# Side-chain replacements in an antibody against a Microvirga cold-shock protein

The surface this antibody covers on the Microvirga cold-shock protein spans strands bearing aromatic side chains, a short helix that mixes hydrophobic and charged residues, and loops rich in charge. The binder is an Fv, made of heavy-chain (HC) and light-chain (LC) variable domains.

Target: MMTDKVKSYDEAEGFGFIQPDDAGQDVFVNAIAVERAGLSDLVAGQMASFDTFIDRRSGMIAIHDVEAA

Starting design: VH: EVQLVESGAEVKKPGASVKVSCKASGYTFTDYIMHWVRQAPGQRLEWMGWIIPKSGKAKYSQKFQDRVTITRDTSASTAYMELSSLRSEDTAIYYCAREPLPINSDEYYDFHLFLAYWGQGTLVTVSS VL: QSALTQPASVSGSPGQSITISCTGTSSDIGGYDIDSWFQQHPGKAPKLMLYDVSKRPSGVSSRFSGSKSGNTASLTISGLQAEDEADYYCSSSSMILTLVFGGGTKLTVL

Computed backbone of the complex, before any changes:
Amino acid sequence: MMTDKVKSYDEAEGFGFIQPDDAGQDVFVNAIAVERAGLSDLVAGQMASFDTFIDRRSGMIAIHDVEAA
Amino acid sequence: EVQLVESGAEVKKPGASVKVSCKASGYTFTDYIMHWVRQAPGQRLEWMGWIIPKSGKAKYSQKFQDRVTITRDTSASTAYMELSSLRSEDTAIYYCAREPLPINSDEYYDFHLFLAYWGQGTLVTVSS
Amino acid sequence: QSALTQPASVSGSPGQSITISCTGTSSDIGGYDIDSWFQQHPGKAPKLMLYDVSKRPSGVSSRFSGSKSGNTASLTISGLQAEDEADYYCSSSSMILTLVFGGGTKLTVL
């Protein structure tokens, strides 16, 4: 599990990003990951703990599981 | 046995609203995303949106977002789709469809939307 | 970047193999990636034949197979039978959890 700040989350569209402090690429999060965590949304600046995978169709780094830190 | 049973056919006038129900059985209703899809006569399938039944969170296709509301009643294991400001081009068969995997499945993190189980369809006719 | 392109119709004789193509958009965050195929007989609800490009649900014949190269997916039906005559739709989903269908292909078995 990594921990970093939520960069953005659009609750209406059901997706957002976490910006790693270590100059890594933005990490994608969607409404399914948020629902699995028992949350309704994420808030910019909020600390979150998460693990990642590479989405095979897009090559983007995405969140598998997330929780509020 | 998974079953999705939709409400009966509807005849509506332009400007009215319609609310189609989809009663689920044979599984835990709150564990699976439910979709709504429509098909006008001779036309392609059109995805309208989905709902996460546990939280009630819904997402809509851009085409329908101004006129569609997707809801559920967890105690009745029933999903609903309401389309307002009806026009003649809204004449179509409206289907509910369920995902094959529960939201908490480890395989779900691939984020593919699959429509494995379908209701029988509800014909909505909009005419003057 | 919204529509999936399928041929309007294809035909084949009993026992032959046929392939239906579906061409989509790029696989970026807002793009669509083709992953499913549906069969629809007249007056019936669609039936999922393939998901995740090539996986078959329980009860779907191994005569139905799928593949993908770049932004084009293919459904191949081997050993054509009269009951395979139907409309076939591809679908695609996005990382932002949206979904779109192709325009459909009418398969005629001659």

Numbering is sequential along each chain rather than following an antibody scheme. Binder residues carry an HC or LC label; all others belong to the target. The structures, and whether a replacement helps, harms or preserves binding, are computed rather than measured.

## HC Asp110→Asn

Against the starting design, HC Asp110→Asn is predicted to bind more strongly. In CDR-H3, the aspartate forms a salt bridge with target Arg56; the neutral asparagine instead makes a backbone hydrogen bond to Arg57. A salt bridge must repay the cost of stripping water from its charges, and in this setting it may not. The replacement is carried forward.

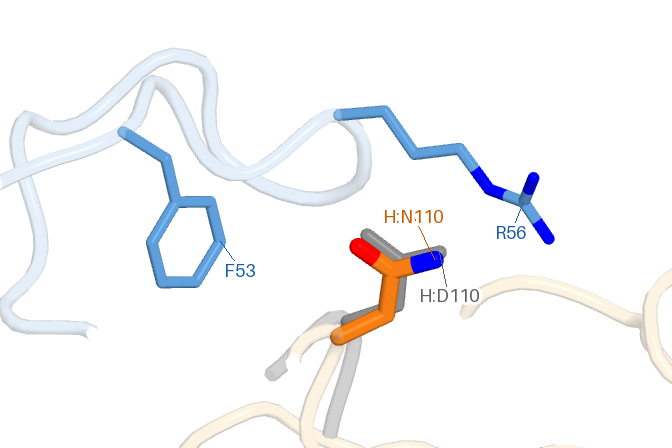
HC Asp110→Asn, with the old side chain in gray, the new one in orange, and target Phe53 and Arg56 in blue. The close-ups each come from a single predicted structure, whose polar contacts are dashed; the text counts only contacts that most of the models share.

## HC Asn104→Asp

With HC Asn104→Asp in place, the modelled binder underperforms the best design so far. Either side chain at this CDR-H3 position only grazes target Arg36. An acid beside an arginine looks attractive, but no salt bridge forms, and the contacts leave the loss unexplained.

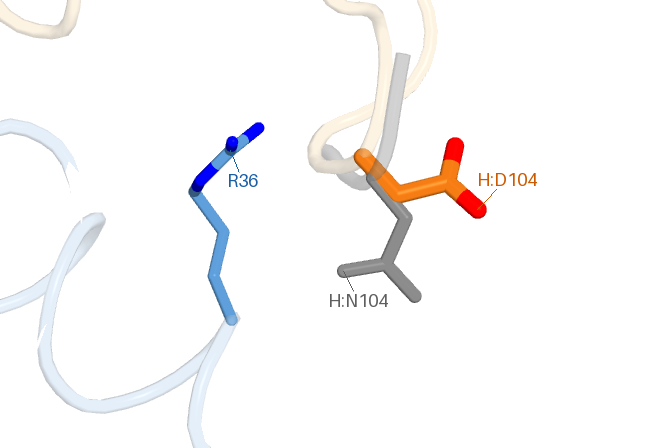
HC Asn104→Asp beside target Arg36.

## HC Asn104→Gly

The HC Asn104→Gly mutant is expected to bind the target less well. The position itself still just brushes Arg36, but its neighbours HC Ile103 and HC Ser105 lose their backbone hydrogen bonds to that arginine. Glycine's flexibility probably loosens the loop that presents them. HC Asn104 stays.

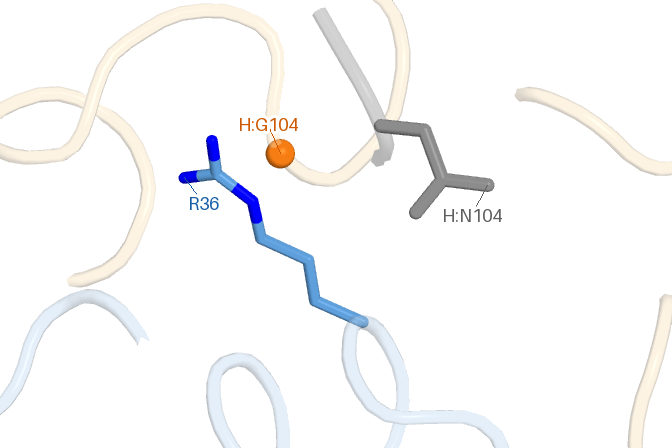
HC Asn104→Gly beside target Arg36.

## LC Leu97→Trp

LC Leu97→Trp is predicted to lower affinity sharply. The CDR-L3 leucine rests against target Asn30, Ala31 and Ile32, where the helix begins. With tryptophan, the complex cannot be modelled reliably, so there are no new contacts to read. The indole may simply be too large, and leucine is kept.

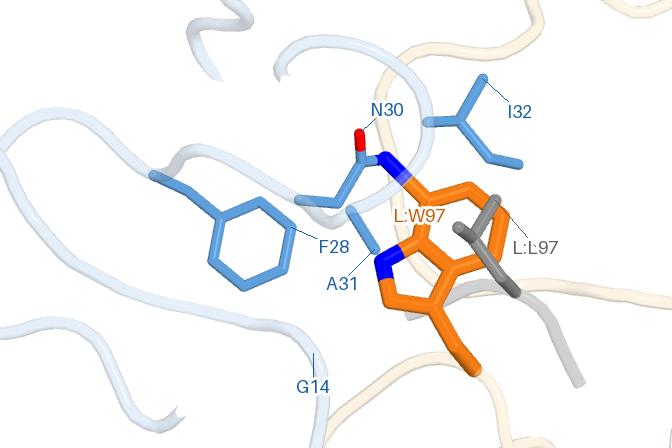
LC Leu97→Trp with target Phe28, Asn30, Ala31 and Ile32.

## HC Ile52→Met

Compared with the best design so far, HC Ile52→Met gives stronger predicted binding. In CDR-H2, isoleucine lies against Glu35 alone, whereas methionine also reaches Ala31 and Ile32. Nearby, HC Trp50 settles onto Ala31, HC Ser55 gains a backbone hydrogen bond to Glu35, and HC Lys59 leans on Glu13. A long, flexible side chain seems to follow the helix surface better. Methionine is carried forward.

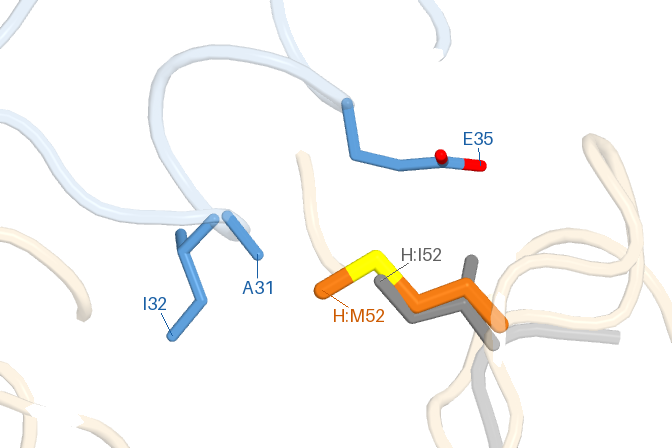
HC Ile52→Met with target Ala31, Ile32 and Glu35.

## HC Phe111→Ile

With HC Phe111→Ile, the binder is computed to roughly match the best design so far. The CDR-H3 ring touches Phe28, Asn30, Ile32 and Phe53, while isoleucine merely skims Arg57. HC Trp50 also leaves Ala31, and HC Tyr109 leaves His64. The contacts do not explain why so much lost packing costs so little. With no gain, phenylalanine stays.

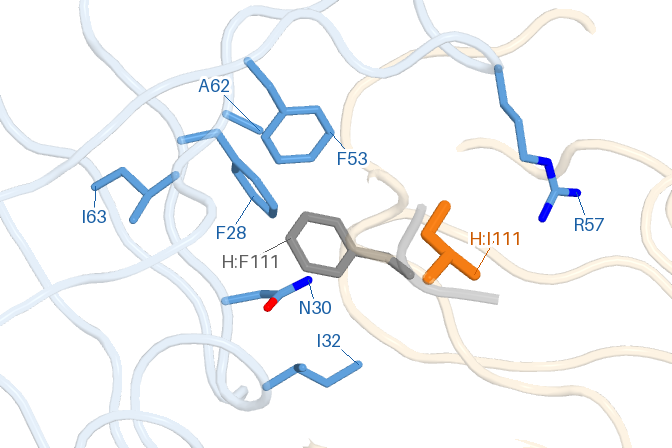
HC Phe111→Ile with target Phe28, Asn30, Ile32, Phe53 and Arg57.

## HC Asp106→Glu, HC Tyr109→Arg, LC Ile29→Val and LC Asp35→Thr

The mutant combining HC Asp106→Glu, HC Tyr109→Arg, LC Ile29→Val and LC Asp35→Thr is expected to bind worse. In CDR-H3, the glutamate gives up a salt bridge to Arg36, and the arginine scarcely meets Phe53 and His64, which tyrosine covers. In CDR-L1, valine loses the packing against Phe15, Phe28 and Met60, and threonine loses a salt bridge to Arg57.

A new hydrogen bond from HC Asn110 to the Ile63 backbone apparently cannot compensate. No single replacement can be blamed, and none is kept.

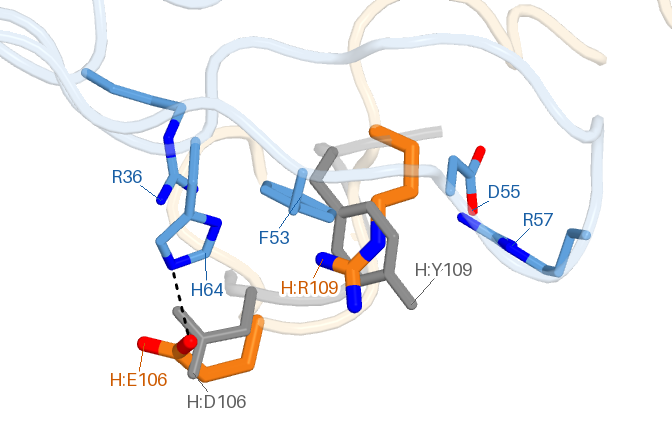
HC Tyr109→Arg and HC Asp106→Glu with target Arg36, Phe53, Asp55, Arg57 and His64.

## HC Ser55→Tyr

The prediction classes HC Ser55→Tyr as strongly affinity-lowering. This CDR-H2 serine hydrogen-bonds to target Glu35 through both backbone and side chain. The tyrosine mutant yields no trustworthy structure. Tyrosine also has a hydroxyl, but holds it much farther out, on a ring that may not fit.

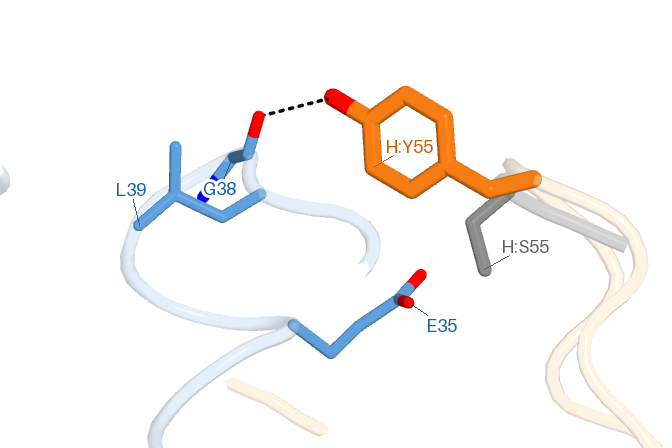
HC Ser55→Tyr with target Glu35, Gly38 and Leu39.

## HC Ser55→Ala

Next to the best design so far, HC Ser55→Ala is predicted to be weaker. Alanine makes only glancing contact with Glu35, without serine's hydrogen bonds, and HC Trp50 slips off Ala31. Together with the tyrosine result, this suggests that the site needs both small size and a well-placed hydroxyl. Serine stays.

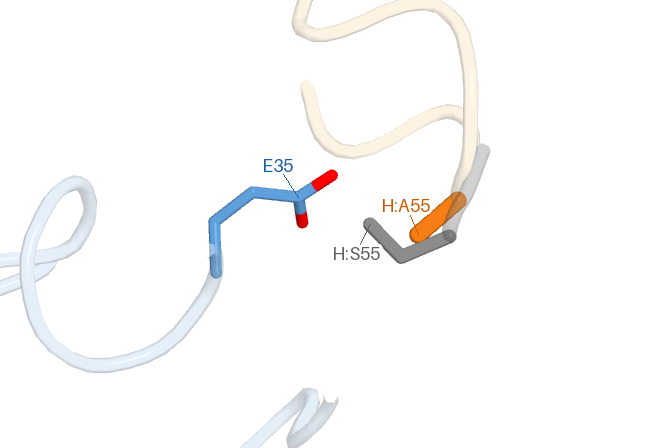
HC Ser55→Ala beside target Glu35.

## HC His112→Asp

Carrying HC His112→Asp, the modelled binder appears about level with the best design so far. The CDR-H3 histidine lies against Arg57 and hydrogen-bonds to it. Aspartate hardly reaches Arg56, and HC Trp50 loses Ala31. General attraction to the two arginines might offset these losses, though no salt bridge appears. The replacement is not adopted.

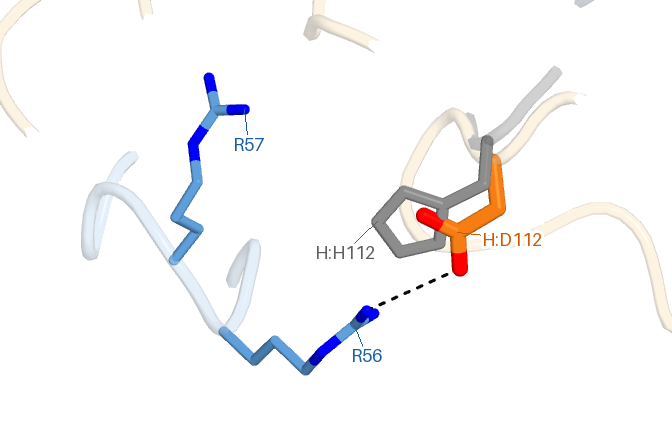
HC His112→Asp with target Arg56 and Arg57.

## HC Asn110→Phe

The HC Asn110→Phe mutant is computed to bind worse. In the current model, asparagine sits lightly against target Asp55 and Arg56. Phenylalanine finds Phe28 and Ala62, but the binder shifts: HC Phe111 leaves Asn30 and Phe53, HC Tyr109 trades His64 for Arg57, and LC Lys55 approaches the similarly charged Arg57. The rearrangement probably costs more than the ring earns, and the mutant is dropped.

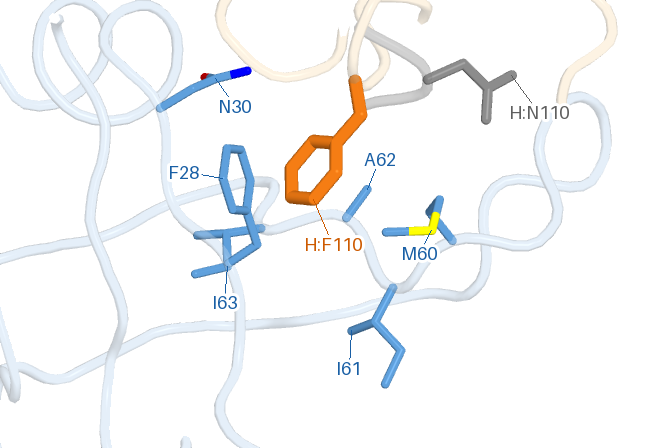
HC Asn110→Phe with target Phe28, Asn30 and Ala62, the old binder superposed on the new pose.

## HC Met52→Val

HC Met52→Val comes out as a large loss of predicted affinity. Valine retains Glu35 but misses Ala31 and Ile32. HC Trp50 loses Ala31 too, and backbone hydrogen bonds vanish from HC Ser55 to Glu35 and from HC Asn104 to Arg36, although HC Asn110 gains one to Asn30. Like isoleucine, valine branches near the backbone, which supports the idea that methionine's reach matters. Methionine stays.

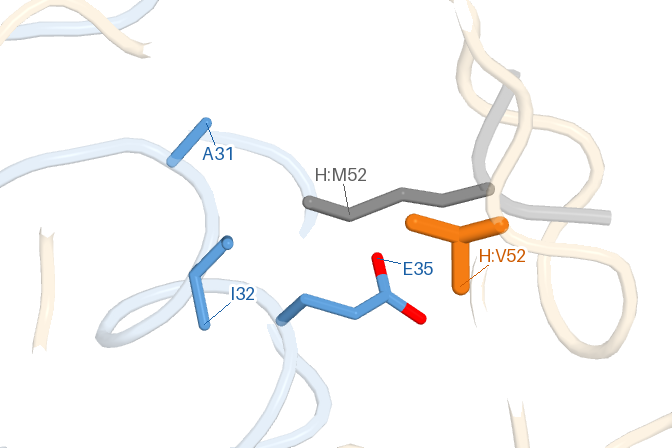
HC Met52→Val with target Ala31, Ile32 and Glu35.

## HC Tyr108→Gln

Against the best design so far, HC Tyr108→Gln is predicted to be about equivalent. The CDR-H3 tyrosine touches Ile32, while glutamine has no lasting contact with the target. That packing seems to contribute little, but removing it brings no benefit, so tyrosine remains.

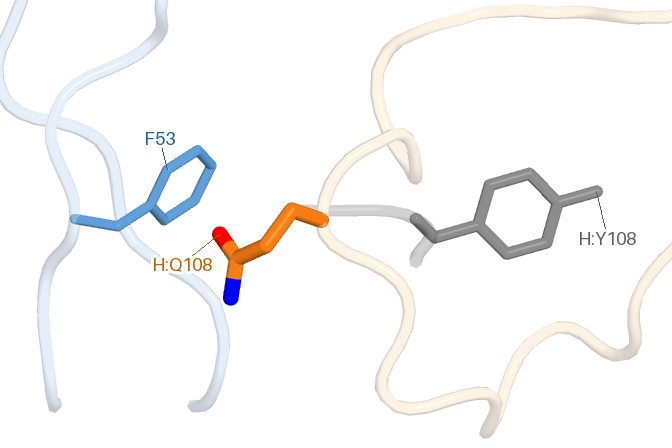
HC Tyr108→Gln with target Phe53, the old binder superposed on the new pose.

## HC Asn110→Asp, HC His112→Phe, HC Leu113→Gly and LC Leu99→His

With HC Asn110→Asp, HC His112→Phe, HC Leu113→Gly and LC Leu99→His in place, the binder is predicted to outbind the best design so far. Where asparagine makes only light contact, HC Asp110 nestles against Arg56 and Arg57. It forms a salt bridge with the former and hydrogen bonds with both, despite lying near the negative Asp55 of the target. HC Phe112 exchanges histidine's contacts with Arg57 for a backbone hydrogen bond to it, and lays its ring on Ile32.

HC position 113 in CDR-H3 and LC position 99 in CDR-L3 make no persistent target contact before or after, so any effect is probably indirect. Elsewhere, HC Lys57 moves from Glu11 to a salt bridge with Glu35 and hydrogen bonds with the Leu39 and Ser40 backbone, while HC Phe111 loses Asn30.

All four replacements are carried forward, and the credit cannot be divided. Aspartate's return suggests that its value depends on the surrounding loop.

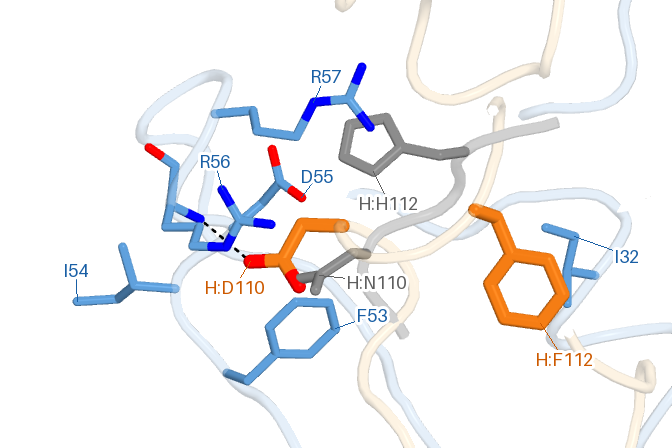
HC Asn110→Asp and HC His112→Phe with target Ile32, Asp55, Arg56 and Arg57.

## HC Ser55→Asp, HC Ser105→Asp, HC Tyr109→Arg and LC Asp52→Gln

The mutant with HC Ser55→Asp, HC Ser105→Asp, HC Tyr109→Arg and LC Asp52→Gln is expected to bind far worse. Beforehand, HC Ser55 hydrogen-bonds to Glu35 and HC Ser105 to Arg36, HC Tyr109 covers Ile32, Ala33, Phe53 and His64, and LC Asp52 in CDR-L2 forms a salt bridge with Arg56. Afterwards, no dependable arrangement emerges. An acid beside Glu35, a missing ring and a lost charge pair are all plausible causes, but they cannot be separated. The set is discarded.

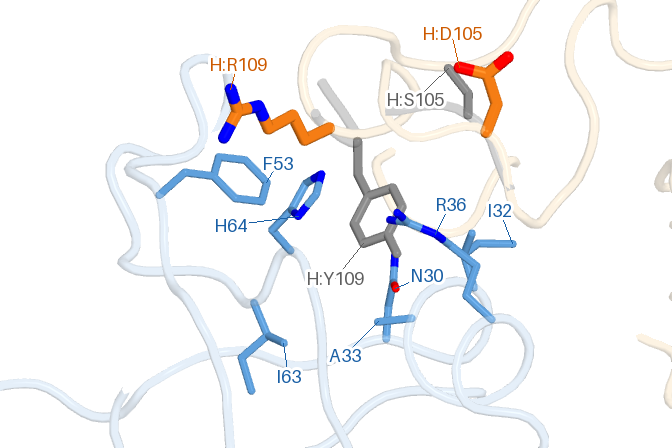
HC Tyr109→Arg and HC Ser105→Asp with target Ile32, Ala33, Arg36, Phe53 and His64.

## HC Ser105→Trp

HC Ser105→Trp is computed to be affinity-lowering. This CDR-H3 position keeps its backbone hydrogen bond to Arg36, but neighbouring HC Asn104 loses its own. The bulky ring adds no packing and may distort the loop, so serine is retained.

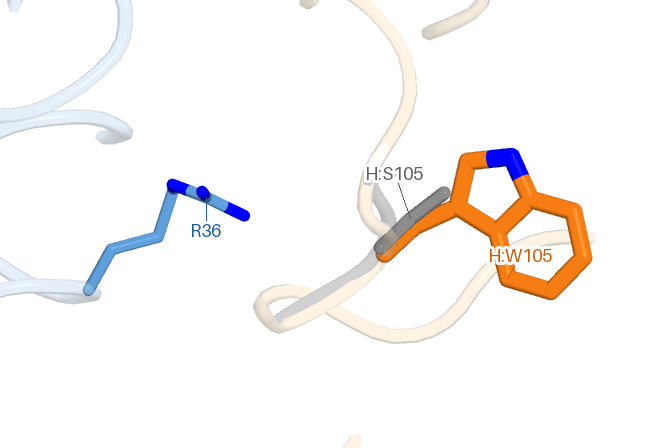
HC Ser105→Trp beside target Arg36.

## HC Tyr108→Ile

Relative to the best design so far, HC Tyr108→Ile leaves predicted binding about the same. Tyrosine now rests on Phe53 and His64. Isoleucine keeps only Phe53, and HC Tyr109 also loses His64. As with glutamine, the position seems tolerant. The replacement is not adopted.

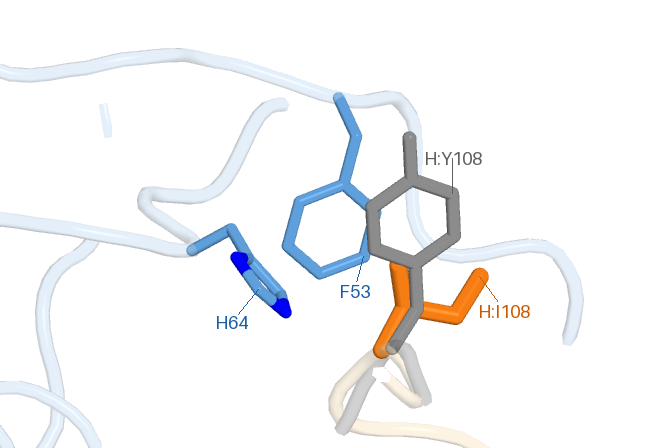
HC Tyr108→Ile with target Phe53 and His64.

## The final design

The best design overall differs from the start by HC Ile52→Met, HC His112→Phe, HC Leu113→Gly and LC Leu99→His, with HC position 110 back at aspartate. It is predicted to bind far better than the starting design, and its interface is modelled with confidence.

Final design: VH: EVQLVESGAEVKKPGASVKVSCKASGYTFTDYIMHWVRQAPGQRLEWMGWIMPKSGKAKYSQKFQDRVTITRDTSASTAYMELSSLRSEDTAIYYCAREPLPINSDEYYDFFGFLAYWGQGTLVTVSS VL: QSALTQPASVSGSPGQSITISCTGTSSDIGGYDIDSWFQQHPGKAPKLMLYDVSKRPSGVSSRFSGSKSGNTASLTISGLQAEDEADYYCSSSSMILTHVFGGGTKLTVL

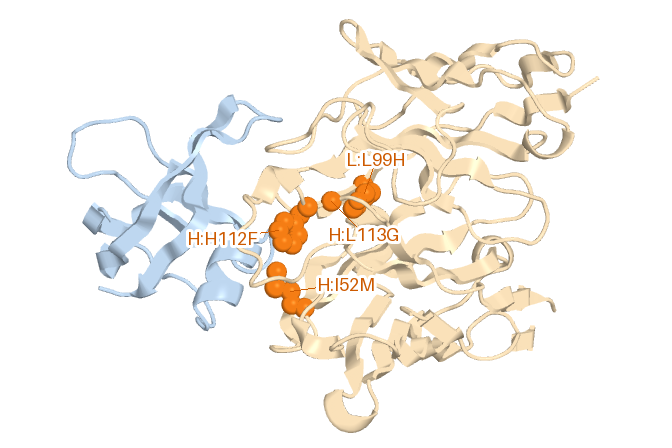
The final complex, with the target in pale blue, the binder in pale orange, and side chains that differ from the start as orange spheres.

## What this target wants from a binder

At the target helix, the predictions favor a long, flexible hydrophobic side chain at HC 52, spanning Ala31, Ile32 and Glu35, and a small hydrogen-bonding serine at HC 55. Arg36 is held by the backbone of HC 103 to 105, where asparagine at HC 104 and serine at HC 105 fare best among the residues tried.

Around Arg56 and Arg57, the favored model places the acids HC Asp110, LC Asp52 and LC Asp35, although aspartate at HC 110 appears to depend on context. Hydrophobic side chains cover the rest: HC Tyr109, HC Phe112 and LC Leu97 gather around Ile32, while LC Ile29, LC Met95 and LC Ile96 share the Phe15 and Phe28 patch. Most of these roles rest on modelled contacts or combined replacements rather than isolated ones. HC 108 looks permissive, and HC 111 tolerates isoleucine.

The predictions argue against large aromatics at HC 55, HC 105, HC 110 and LC 97, against valine at HC 52, and against glycine at HC 104. They also give no reward for merely placing an acid near an arginine, as at HC 104 and HC 112, where no salt bridge follows.